# Interface edits in an antibody Fv against a YchJ-like protein

The target was the YchJ-like middle NTF2-like domain-containing protein from Corynebacterium: MSNQVTACPCMTSLPFHECCQPLINFSKIAPTATALMRSRFTAFAIGNPQYLAATWHPLTRPTDLELDPALVWTRLIVHDSTQGGLLDTEGTVDFTACYEFEGSRGKHHERSHFTRVEGLWTYVNGIVT

The starting Fv, with its heavy chain (HC) and light chain (LC) each numbered sequentially, was: VH: QVQLVQSGAEVKKPGSSVKVSCKASGYTFTSYDIHWVRQAPGQGLEWMGEIFPGNDKTDYNQRFKGRVTITADESTSTAYMELSSLRSEDTAVYYCAREDETISFYLEIWGQGTLVTVSS VL: DIVMTQTPLSLSVTPGQPASISCRSSQSLVGEDGEQVLHWYLQKPGQSPQLLIYEASKRFSGVPDRFSGSGSGTDFTLKISRVEAEDVGVYYCMQDKVLPVTFGQGTKLEIK

Predicted structure:
């Protein structure tokens, strides 16, 4: 096996270049809310605030999005989703994102809400627990 | 039902290696960390390391100085711990344990343990 | 490494009487989310460890309400309101806030 294959941070079994990279570089669009959520996690993990801003619902998008380089996202577990399919206009995704920060480990658990804006899935907000 | 079933007891000579298996069932193998913890006879618990099978990320207790290697085989839902350059002090029961996925980093499900005896 | 110190290391208790076990950490166990990253396990004779209390005070599913945990920061306590014969074993506190994961030395509980 070549050492050139990099697994996608979003925890599909696919390489980055076949999974989130085409979404993050705007070559393809996310077909489902779950696909969008995974791509946004990857954007957090690789430090791409432009993709995050572009996929944030306009009414909830932060005005000055800056990513903390000390926050290292290490894994993603998708628990469940409601709606968010190819024909839906709204959906939710329940997930846990794990991170390391200043030598400590942590988990971020959220049920996120997604809607389509002009046909494209966007992140709206979520309930953090 | 969620289970972790470990391989059987082993007797090893100093300087050799041992590889203990931990077969998981009843849950999505790639969604949970597997930890390895050992217990020498009459002693307490000592953490050896962990793997997240979803991306094969490992973390090791540096006390073992690179002698431990933890791997996972997704196709068989089995985690492995290999300890090399065995010494008599490595005689212990070796446990695998699964981490909770959502709440905290506690070890929820434990395997039955595998006794490894290192003797000359 | 975070050092976890349990006291006492051994208890002998008459059935029906209370028991209390202390765990002290060398560093604060308050996680980034504000929760105490401190857990309690029981290892009954001949068995694997089993979770009793997570995040210092939360009882794991199926654990009798006679077990309770308390504390914050660096000082934690496990209490058994009325010890029963099935409670015999070794009790461990554990932290996993900072790697490596570390355990207390264990507290052996025996029935008198």
């Amino acid at each position: 096996m070549s050492n050139q294959v990099t697994a996608c941070p979003c925890m599909t079994s696919l390489p980055f270049h076949e999974c989130c990279q085409p979404l993050i570089n705007f070559s393809k669009i996310a077909p489902t809310a779950t696909a969008l959520m995974r791509s946004r996690f990857t954007a957090f993990a690789i430090g791409n605030p432009q993709y995050l801003a572009a996929t944030w619902h306009p009414l909830t998008r932060p005005t000055d999005l800056e990513l903390d380089p000390a926050l290292v996202w290490t894994r993603l577990i998708v628990h469940d989703s409601t709606q968010g399919g190819l024909l839906d206009t709204e959906g939710t995704v329940d997930f846990t994102a794990c991170y390391e920060f200043e030598g400590s480990r942590g988990k971020h658990h959220e049920r996120s809400h997604f809607t389509r804006v002009e046909g494209l899935w966007t992140y709206v907000n979520g309930i953090v627990t | 039902q969620v289970q972790l079933v470990q391989s059987g007891a082993e007797v090893k000579k100093p300087g050799s290696s041992v590889k203990v298996s931990c077969k998981a069932s009843g849950y999505t193998f790639t969604s949970y960390d597997i930890h390895w913890v050992r217990q020498a006879p009459g002693q307490g618990l000592e953490w050896m390391g962990e793997i997240f099978p979803g991306n094969d990320k490992t973390d090791y207790n540096q006390r073992f100085k690179g002698r431990v290697t933890i791997t996972a085989d997704e196709s068989t839902s089995t985690a492995y711990m290999e300890l090399s350059s065995l010494r008599s002090e490595d005689t212990a029961v070796y446990y695998c344990a699964r981490e909770d996925e959502t709440i905290s980093f506690y070890l929820e499900i434990w395997g039955q343990g595998t006794l490894v005896t290192v003797s000359s | 490494d975070i050092v976890m110190t349990q006291t006492p290391l051994s208890l002998s208790v008459t059935p029906g009487q209370p028991a209390s076990i202390s765990c002290r950490s060398s560093q604060s166990l308050v996680g980034e989310d504000g929760e105490q990253v401190l857990h309690w396990y029981l290892q009954k004779p001949g068995q694997s460890p089993q979770l009793l209390i997570y995040e210092a005070s939360k009882r794991f599913s199926g654990v009798p309400d006679r077990f309770s945990g308390s504390g914050s920061g660096t000082d934690f306590t496990l209490k058994i309101s009325r010890v029963e014969a099935e409670d015999v074993g070794v009790y461990y506190c554990m932290q996993d806030k900072v790697l490596p994961v570390t355990f207390g030395q264990g507290t052996k509980l025996e029935i008198k």

All structures and binding effects described here were predicted by computation, and none was measured.

## Trial 1: HC F52Y

HC F52Y ranked far lower than its parent, the starting design. In CDR-H2, Phe52 had rested against target Arg75 and Ile77. The added hydroxyl may have been hard to accommodate there, but the variant could not be placed reliably on the target, so the cause remained uncertain.

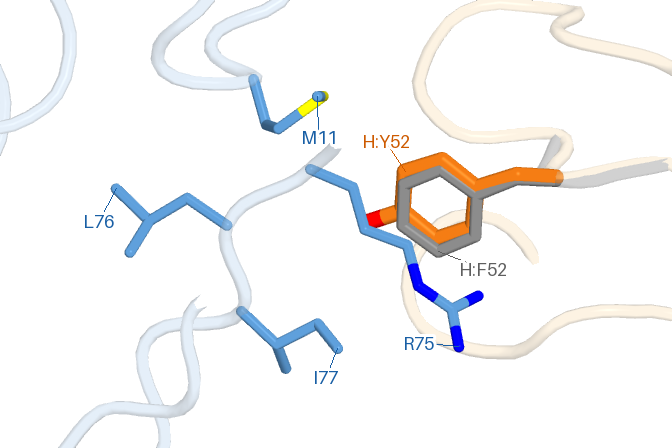
HC F52Y overlaid on the parent's pose, with the old side chain gray, the new one orange and target Met11, Arg75, Leu76 and Ile77 blue. Only one of the repeated predictions is pictured each time, with dashes for its possible hydrogen bonds; the discussion ignores those that don't recur across predictions.

## Trial 2: HC N55R

The edit HC N55R was predicted to be strongly deleterious. Asn55, also in CDR-H2, had lain against target Met11. A long, charged side chain might suit this hydrophobic neighbour poorly, although no dependable model of the complex emerged to support that inference.

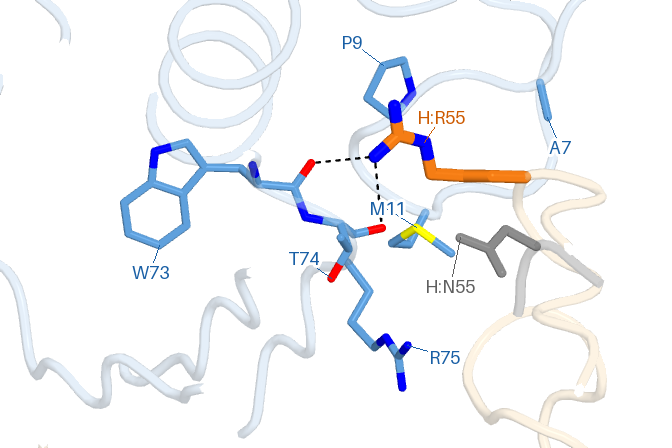
HC N55R with nearby target residues, including Met11, Trp73 and Arg75.

## Trial 3: LC V37R

LC V37R came out ahead in the prediction and became the parent. Valine at this CDR-L1 position had made no consistent target contact, whereas arginine just reached target Tyr99, Arg105, Gly106 and Lys107. Its length and hydrogen-bond donors may have helped near the target backbone, but such faint contacts did not fully explain the gain.

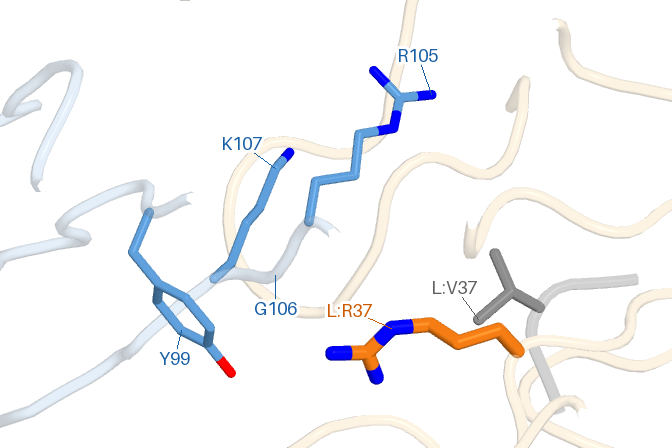
LC V37R beside target Tyr99, Arg105, Gly106 and Lys107.

## Trial 4: HC E101N

HC E101N gave a far better predicted binder and was carried forward. In CDR-H3, Glu101 had leaned on target His79 and hydrogen-bonded to it. Asn101 instead met target Ile77 and formed a backbone hydrogen bond with target Thr96, while HC Thr102 lost its own contact with His79. The shorter, uncharged residue probably let the loop settle more favorably along the target's strands.

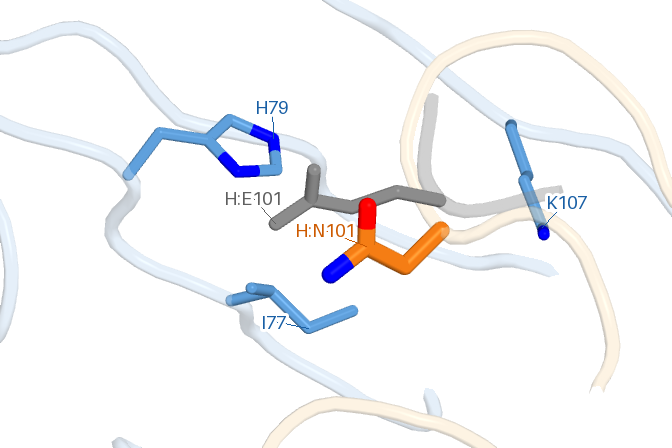
HC E101N with target Ile77, His79 and Lys107.

## Trial 5: HC K57Y

The predicted effect of HC K57Y was neutral, and the parent was retained. Lys57 of CDR-H2 had paired with target Glu100 in the starting design but had no stable partner in the parent. Tyrosine contacted target Thr74 and Arg75 and hydrogen-bonded to Glu100. HC Asn55 also gained a hydrogen bond to the Thr74 backbone, and HC Glu99 a salt bridge to target Arg105. However, HC Asp59 approached the similarly charged Glu100, which may have offset these additions.

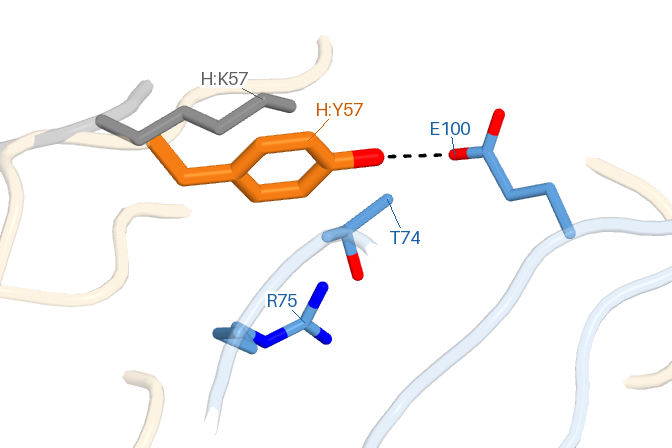
HC K57Y near target Thr74, Arg75 and Glu100.

## Trial 6: LC E32R

With LC E32R, the design ranked higher and replaced the parent. Glu32 of CDR-L1 had lain against target Tyr99 and Phe101, and arginine kept both contacts while extending to target Leu71. Arginine generally suits aromatic surfaces, since its flat, cationic end can lie over a ring. This property and its longer reach plausibly accounted for the improvement.

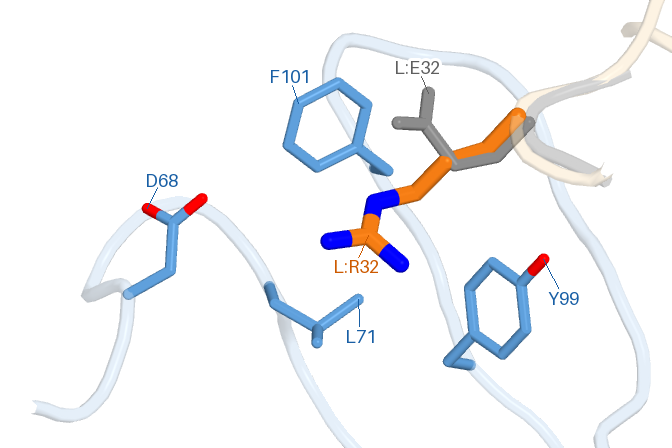
LC E32R with target Asp68, Leu71, Tyr99 and Phe101.

## Trial 7: HC S31L

HC S31L ranked about level with the parent and was not kept. Ser31 of CDR-H1 had only grazed target Ile77, whereas leucine made fuller contact. The hydrophobic pairing perhaps added little because HC Phe52 and Asn101 already engaged that residue.

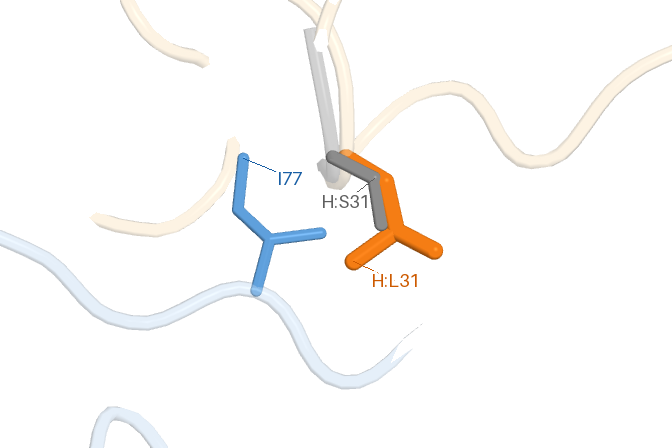
HC S31L beside target Ile77.

## Trial 8: HC F105V

HC F105V came out far behind in the prediction. Phe105 of CDR-H3 had covered target Arg105, Gly106 and Lys107, but valine made no lasting contact. The same loop also lost the contacts of HC Asn101 with target Ile77 and HC Ile103 with target His109, along with the backbone hydrogen bond between HC Thr102 and target Thr96. New interactions of HC Asp59 and Tyr106 with target Arg105 evidently did not compensate for what looked like a wider disturbance of the loop.

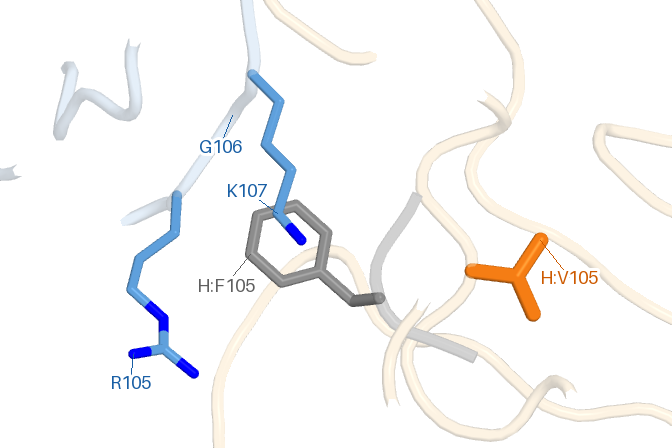
HC F105V with target Arg105, Gly106 and Lys107.

## Trial 9: HC E50S

HC E50S was predicted to be neutral, so the parent stood. Serine gave up the salt bridge between Glu50 of CDR-H2 and target Arg105, and HC Asn101 lost contact with target Ile77. The charge pair may have contributed little overall, as can happen when attraction barely repays the cost of displacing water.

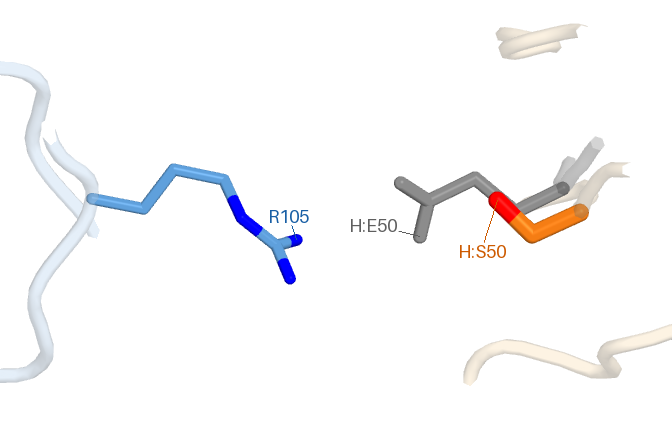
HC E50S near target Arg105.

## Trial 10: HC F105G

HC F105G left the ranking essentially unchanged and was not adopted. Glycine retained only a glancing contact with target Lys107 in place of the ring's broad coverage. The links from HC Thr102 to target Thr96 and HC Ile103 to target His109 were again lost, and LC Arg37 came near the like charge of target Arg105.

Loss of the ring alone therefore could not explain the valine result. Beta-branched valine may have strained a loop that flexible glycine could accommodate, although the contacts did not settle this.

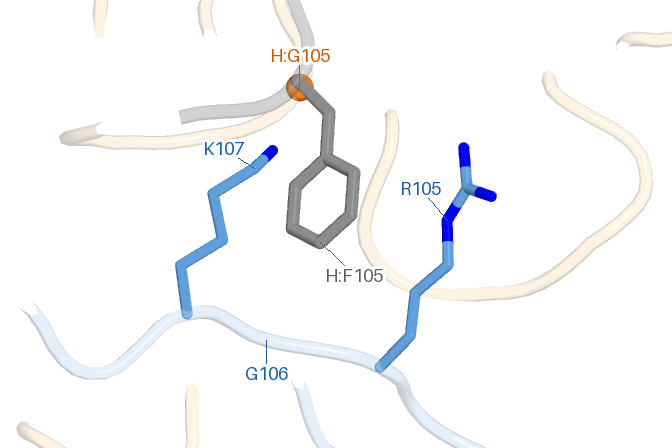
HC F105G alongside target Arg105, Gly106 and Lys107.

## Trial 11: HC T102I

HC T102I was neither a better nor a poorer predicted binder, and threonine stayed. Isoleucine preserved this CDR-H3 position's backbone hydrogen bond to target Thr96 and its contact with target His109, and also reached target His79. The main chain seemed to matter more here than the threonine hydroxyl.

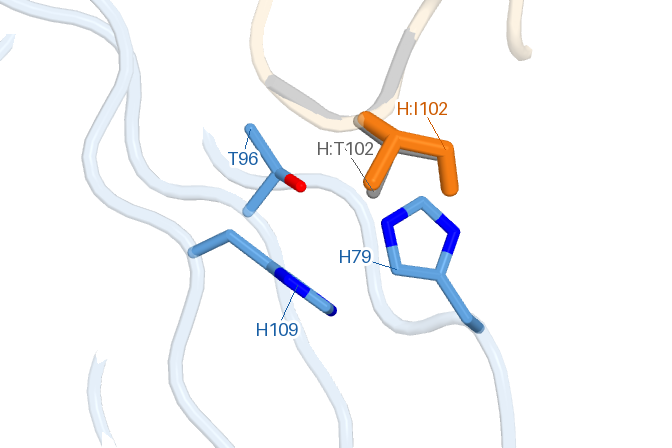
HC T102I with target His79, Thr96 and His109.

## Trial 12: LC V98T

The prediction for LC V98T was neutral, leaving the parent in place. Both residues sat against target Ser104 from CDR-L3. Their similar shapes probably preserved the fit, with no evident advantage from the hydroxyl.

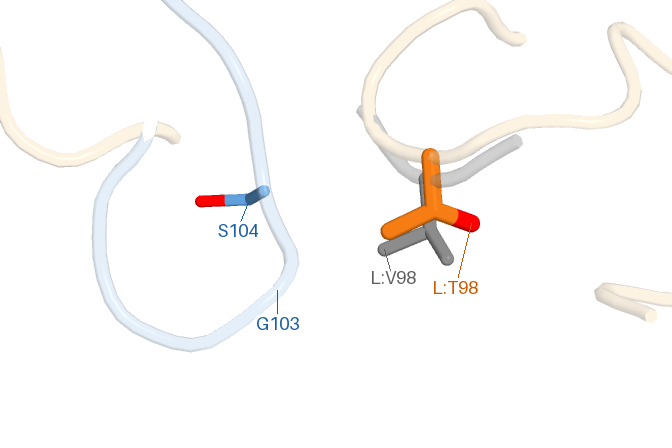
LC V98T beside target Gly103 and Ser104.

## Trial 13: HC E50T

HC E50T came out even with the parent and was set aside. Like serine, threonine lost the salt bridge to target Arg105 and found no regular partner, reinforcing the inference that this charge was individually dispensable.

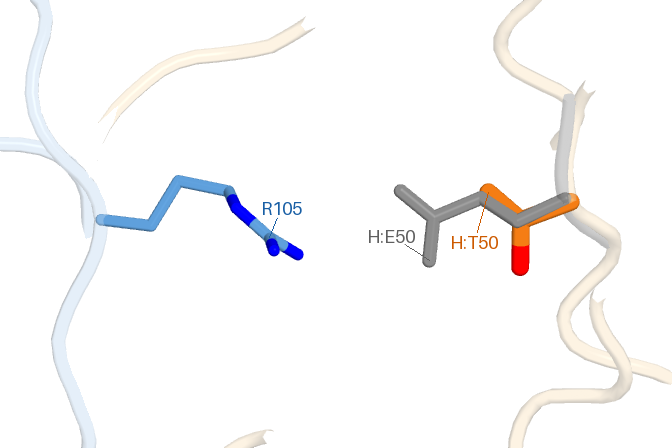
HC E50T with target Arg105.

## Trial 14: LC L99W

LC L99W had no clear predicted effect and was not carried forward. Leu99 of CDR-L3 had rested on target Arg105, and tryptophan maintained that contact while adding target Glu100. The site apparently had room for a large ring, but leucine seemed to supply the useful contact already.

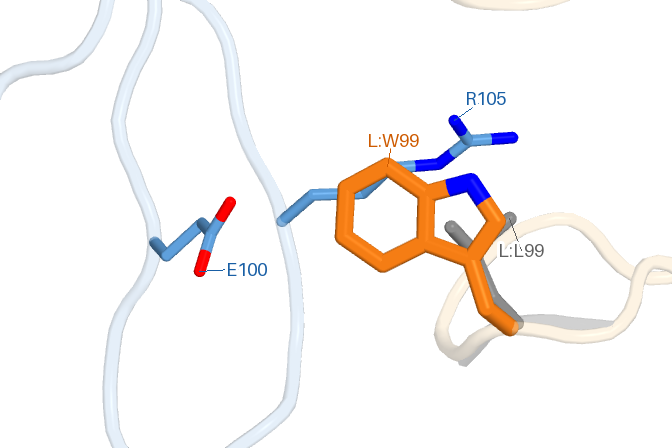
LC L99W near target Glu100 and Arg105.

## Trial 15: HC I103P

The predicted effect of HC I103P was strongly negative. Ile103 of CDR-H3 had pressed against target His109, whereas proline merely brushed target Lys107 and Thr129. HC Thr102 lost both its backbone hydrogen bond to target Thr96 and its contact with His109, and HC Asn101 moved from target Ile77 to His79. Proline's constrained backbone probably reshaped the loop, which partly resembled its arrangement before HC E101N.

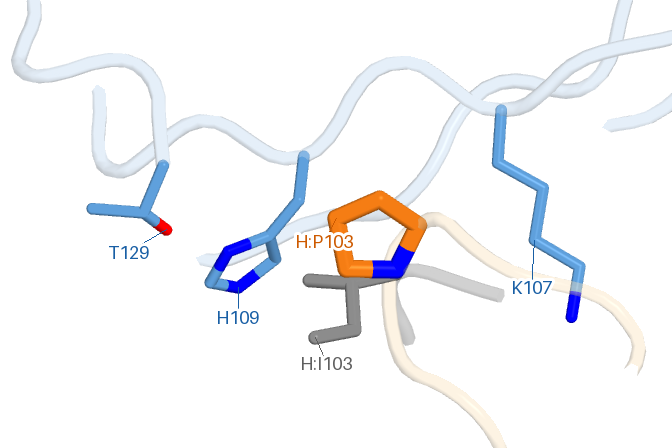
HC I103P with target Lys107, His109 and Thr129.

## Trial 16: HC D33G

HC D33G ranked alongside the parent and did not replace it. Glycine removed the salt bridge from Asp33 of CDR-H1 to target Arg75, but HC Glu50 and Glu99 both paired with that arginine instead. These neighbouring acids appeared able to cover the loss.

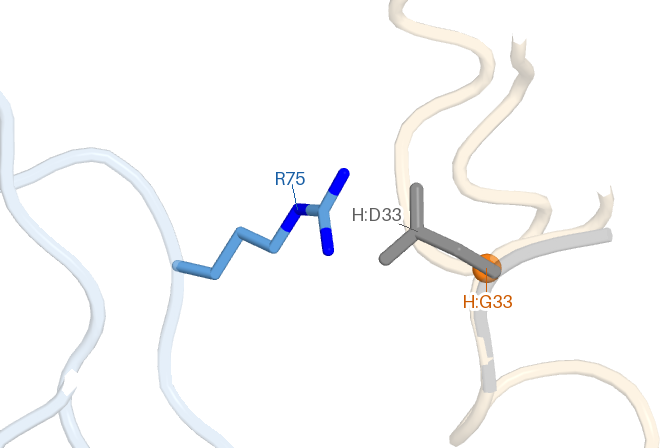
HC D33G beside target Arg75.

## Trial 17: HC S31E

HC S31E was predicted to be neutral, and serine was retained. Glutamate turned a marginal contact with target Ile77 into a closer one, as leucine had. Extra contact here thus seemed unimportant, whether the side chain was charged or hydrophobic.

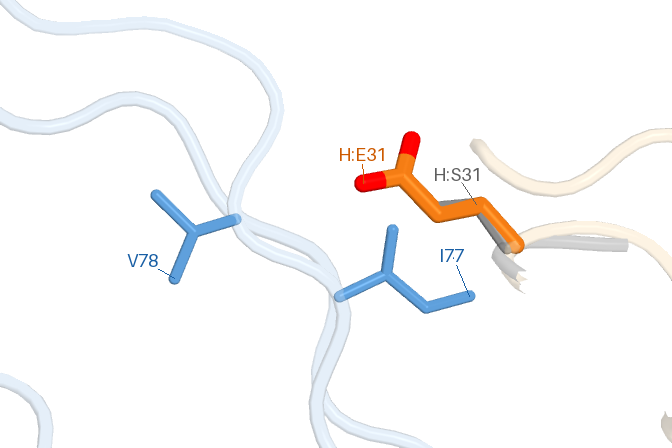
HC S31E with target Ile77 and Val78.

## The final design and the target's preferences

The best design combined LC V37R, HC E101N and LC E32R. It ranked far above the starting design and had a confidently predicted interface.

Its sequence was: VH: QVQLVQSGAEVKKPGSSVKVSCKASGYTFTSYDIHWVRQAPGQGLEWMGEIFPGNDKTDYNQRFKGRVTITADESTSTAYMELSSLRSEDTAVYYCAREDNTISFYLEIWGQGTLVTVSS VL: DIVMTQTPLSLSVTPGQPASISCRSSQSLVGRDGEQRLHWYLQKPGQSPQLLIYEASKRFSGVPDRFSGSGSGTDFTLKISRVEAEDVGVYYCMQDKVLPVTFGQGTKLEIK

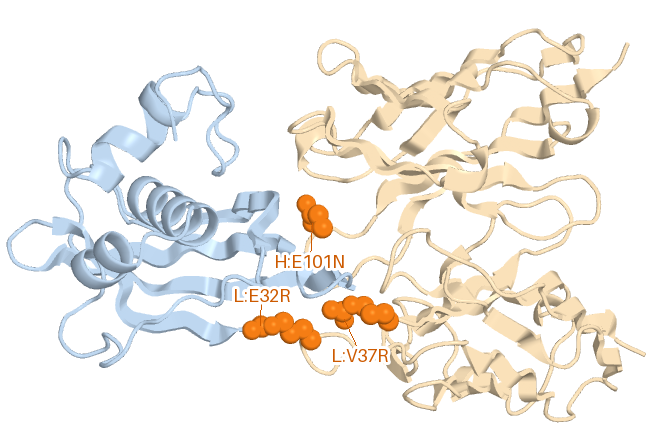
The final complex, with the target pale blue, the binder pale orange and side chains that differ from the start as orange spheres.

The predictions favored a CDR-H3 lying along the target's strands, with backbone hydrogen bonds from HC Asp100 and Ser104 to target Lys107, and from HC Asn101 and Thr102 to target Thr96. A short, neutral amide was much preferred to glutamate at HC position 101. Hydrophobic HC Ile103 met target His109, and acidic HC Glu99 paired with Lys107. In CDR-H2, the preferred residues were an unsubstituted ring, Phe52, against target Arg75 and Ile77, and the compact Asn55 beside target Met11.

In the light chain, the predictions favored arginine at position 32, against target Leu71, Tyr99 and Phe101, and at position 37, which in the final model hydrogen-bonded to the backbone of target Arg105. LC residues 96 to 99 supported the target's Ser104–Arg105 segment.

Added bulk at HC positions 31, 57 and 102 or LC position 99 brought no predicted benefit, and the acids at HC positions 33 and 50 could each be removed singly. The edits to avoid, according to the predictions, were HC F52Y and N55R, which left no reliable pose, and HC I103P and F105V, which appeared to unsettle CDR-H3, even though glycine was tolerated at HC position 105.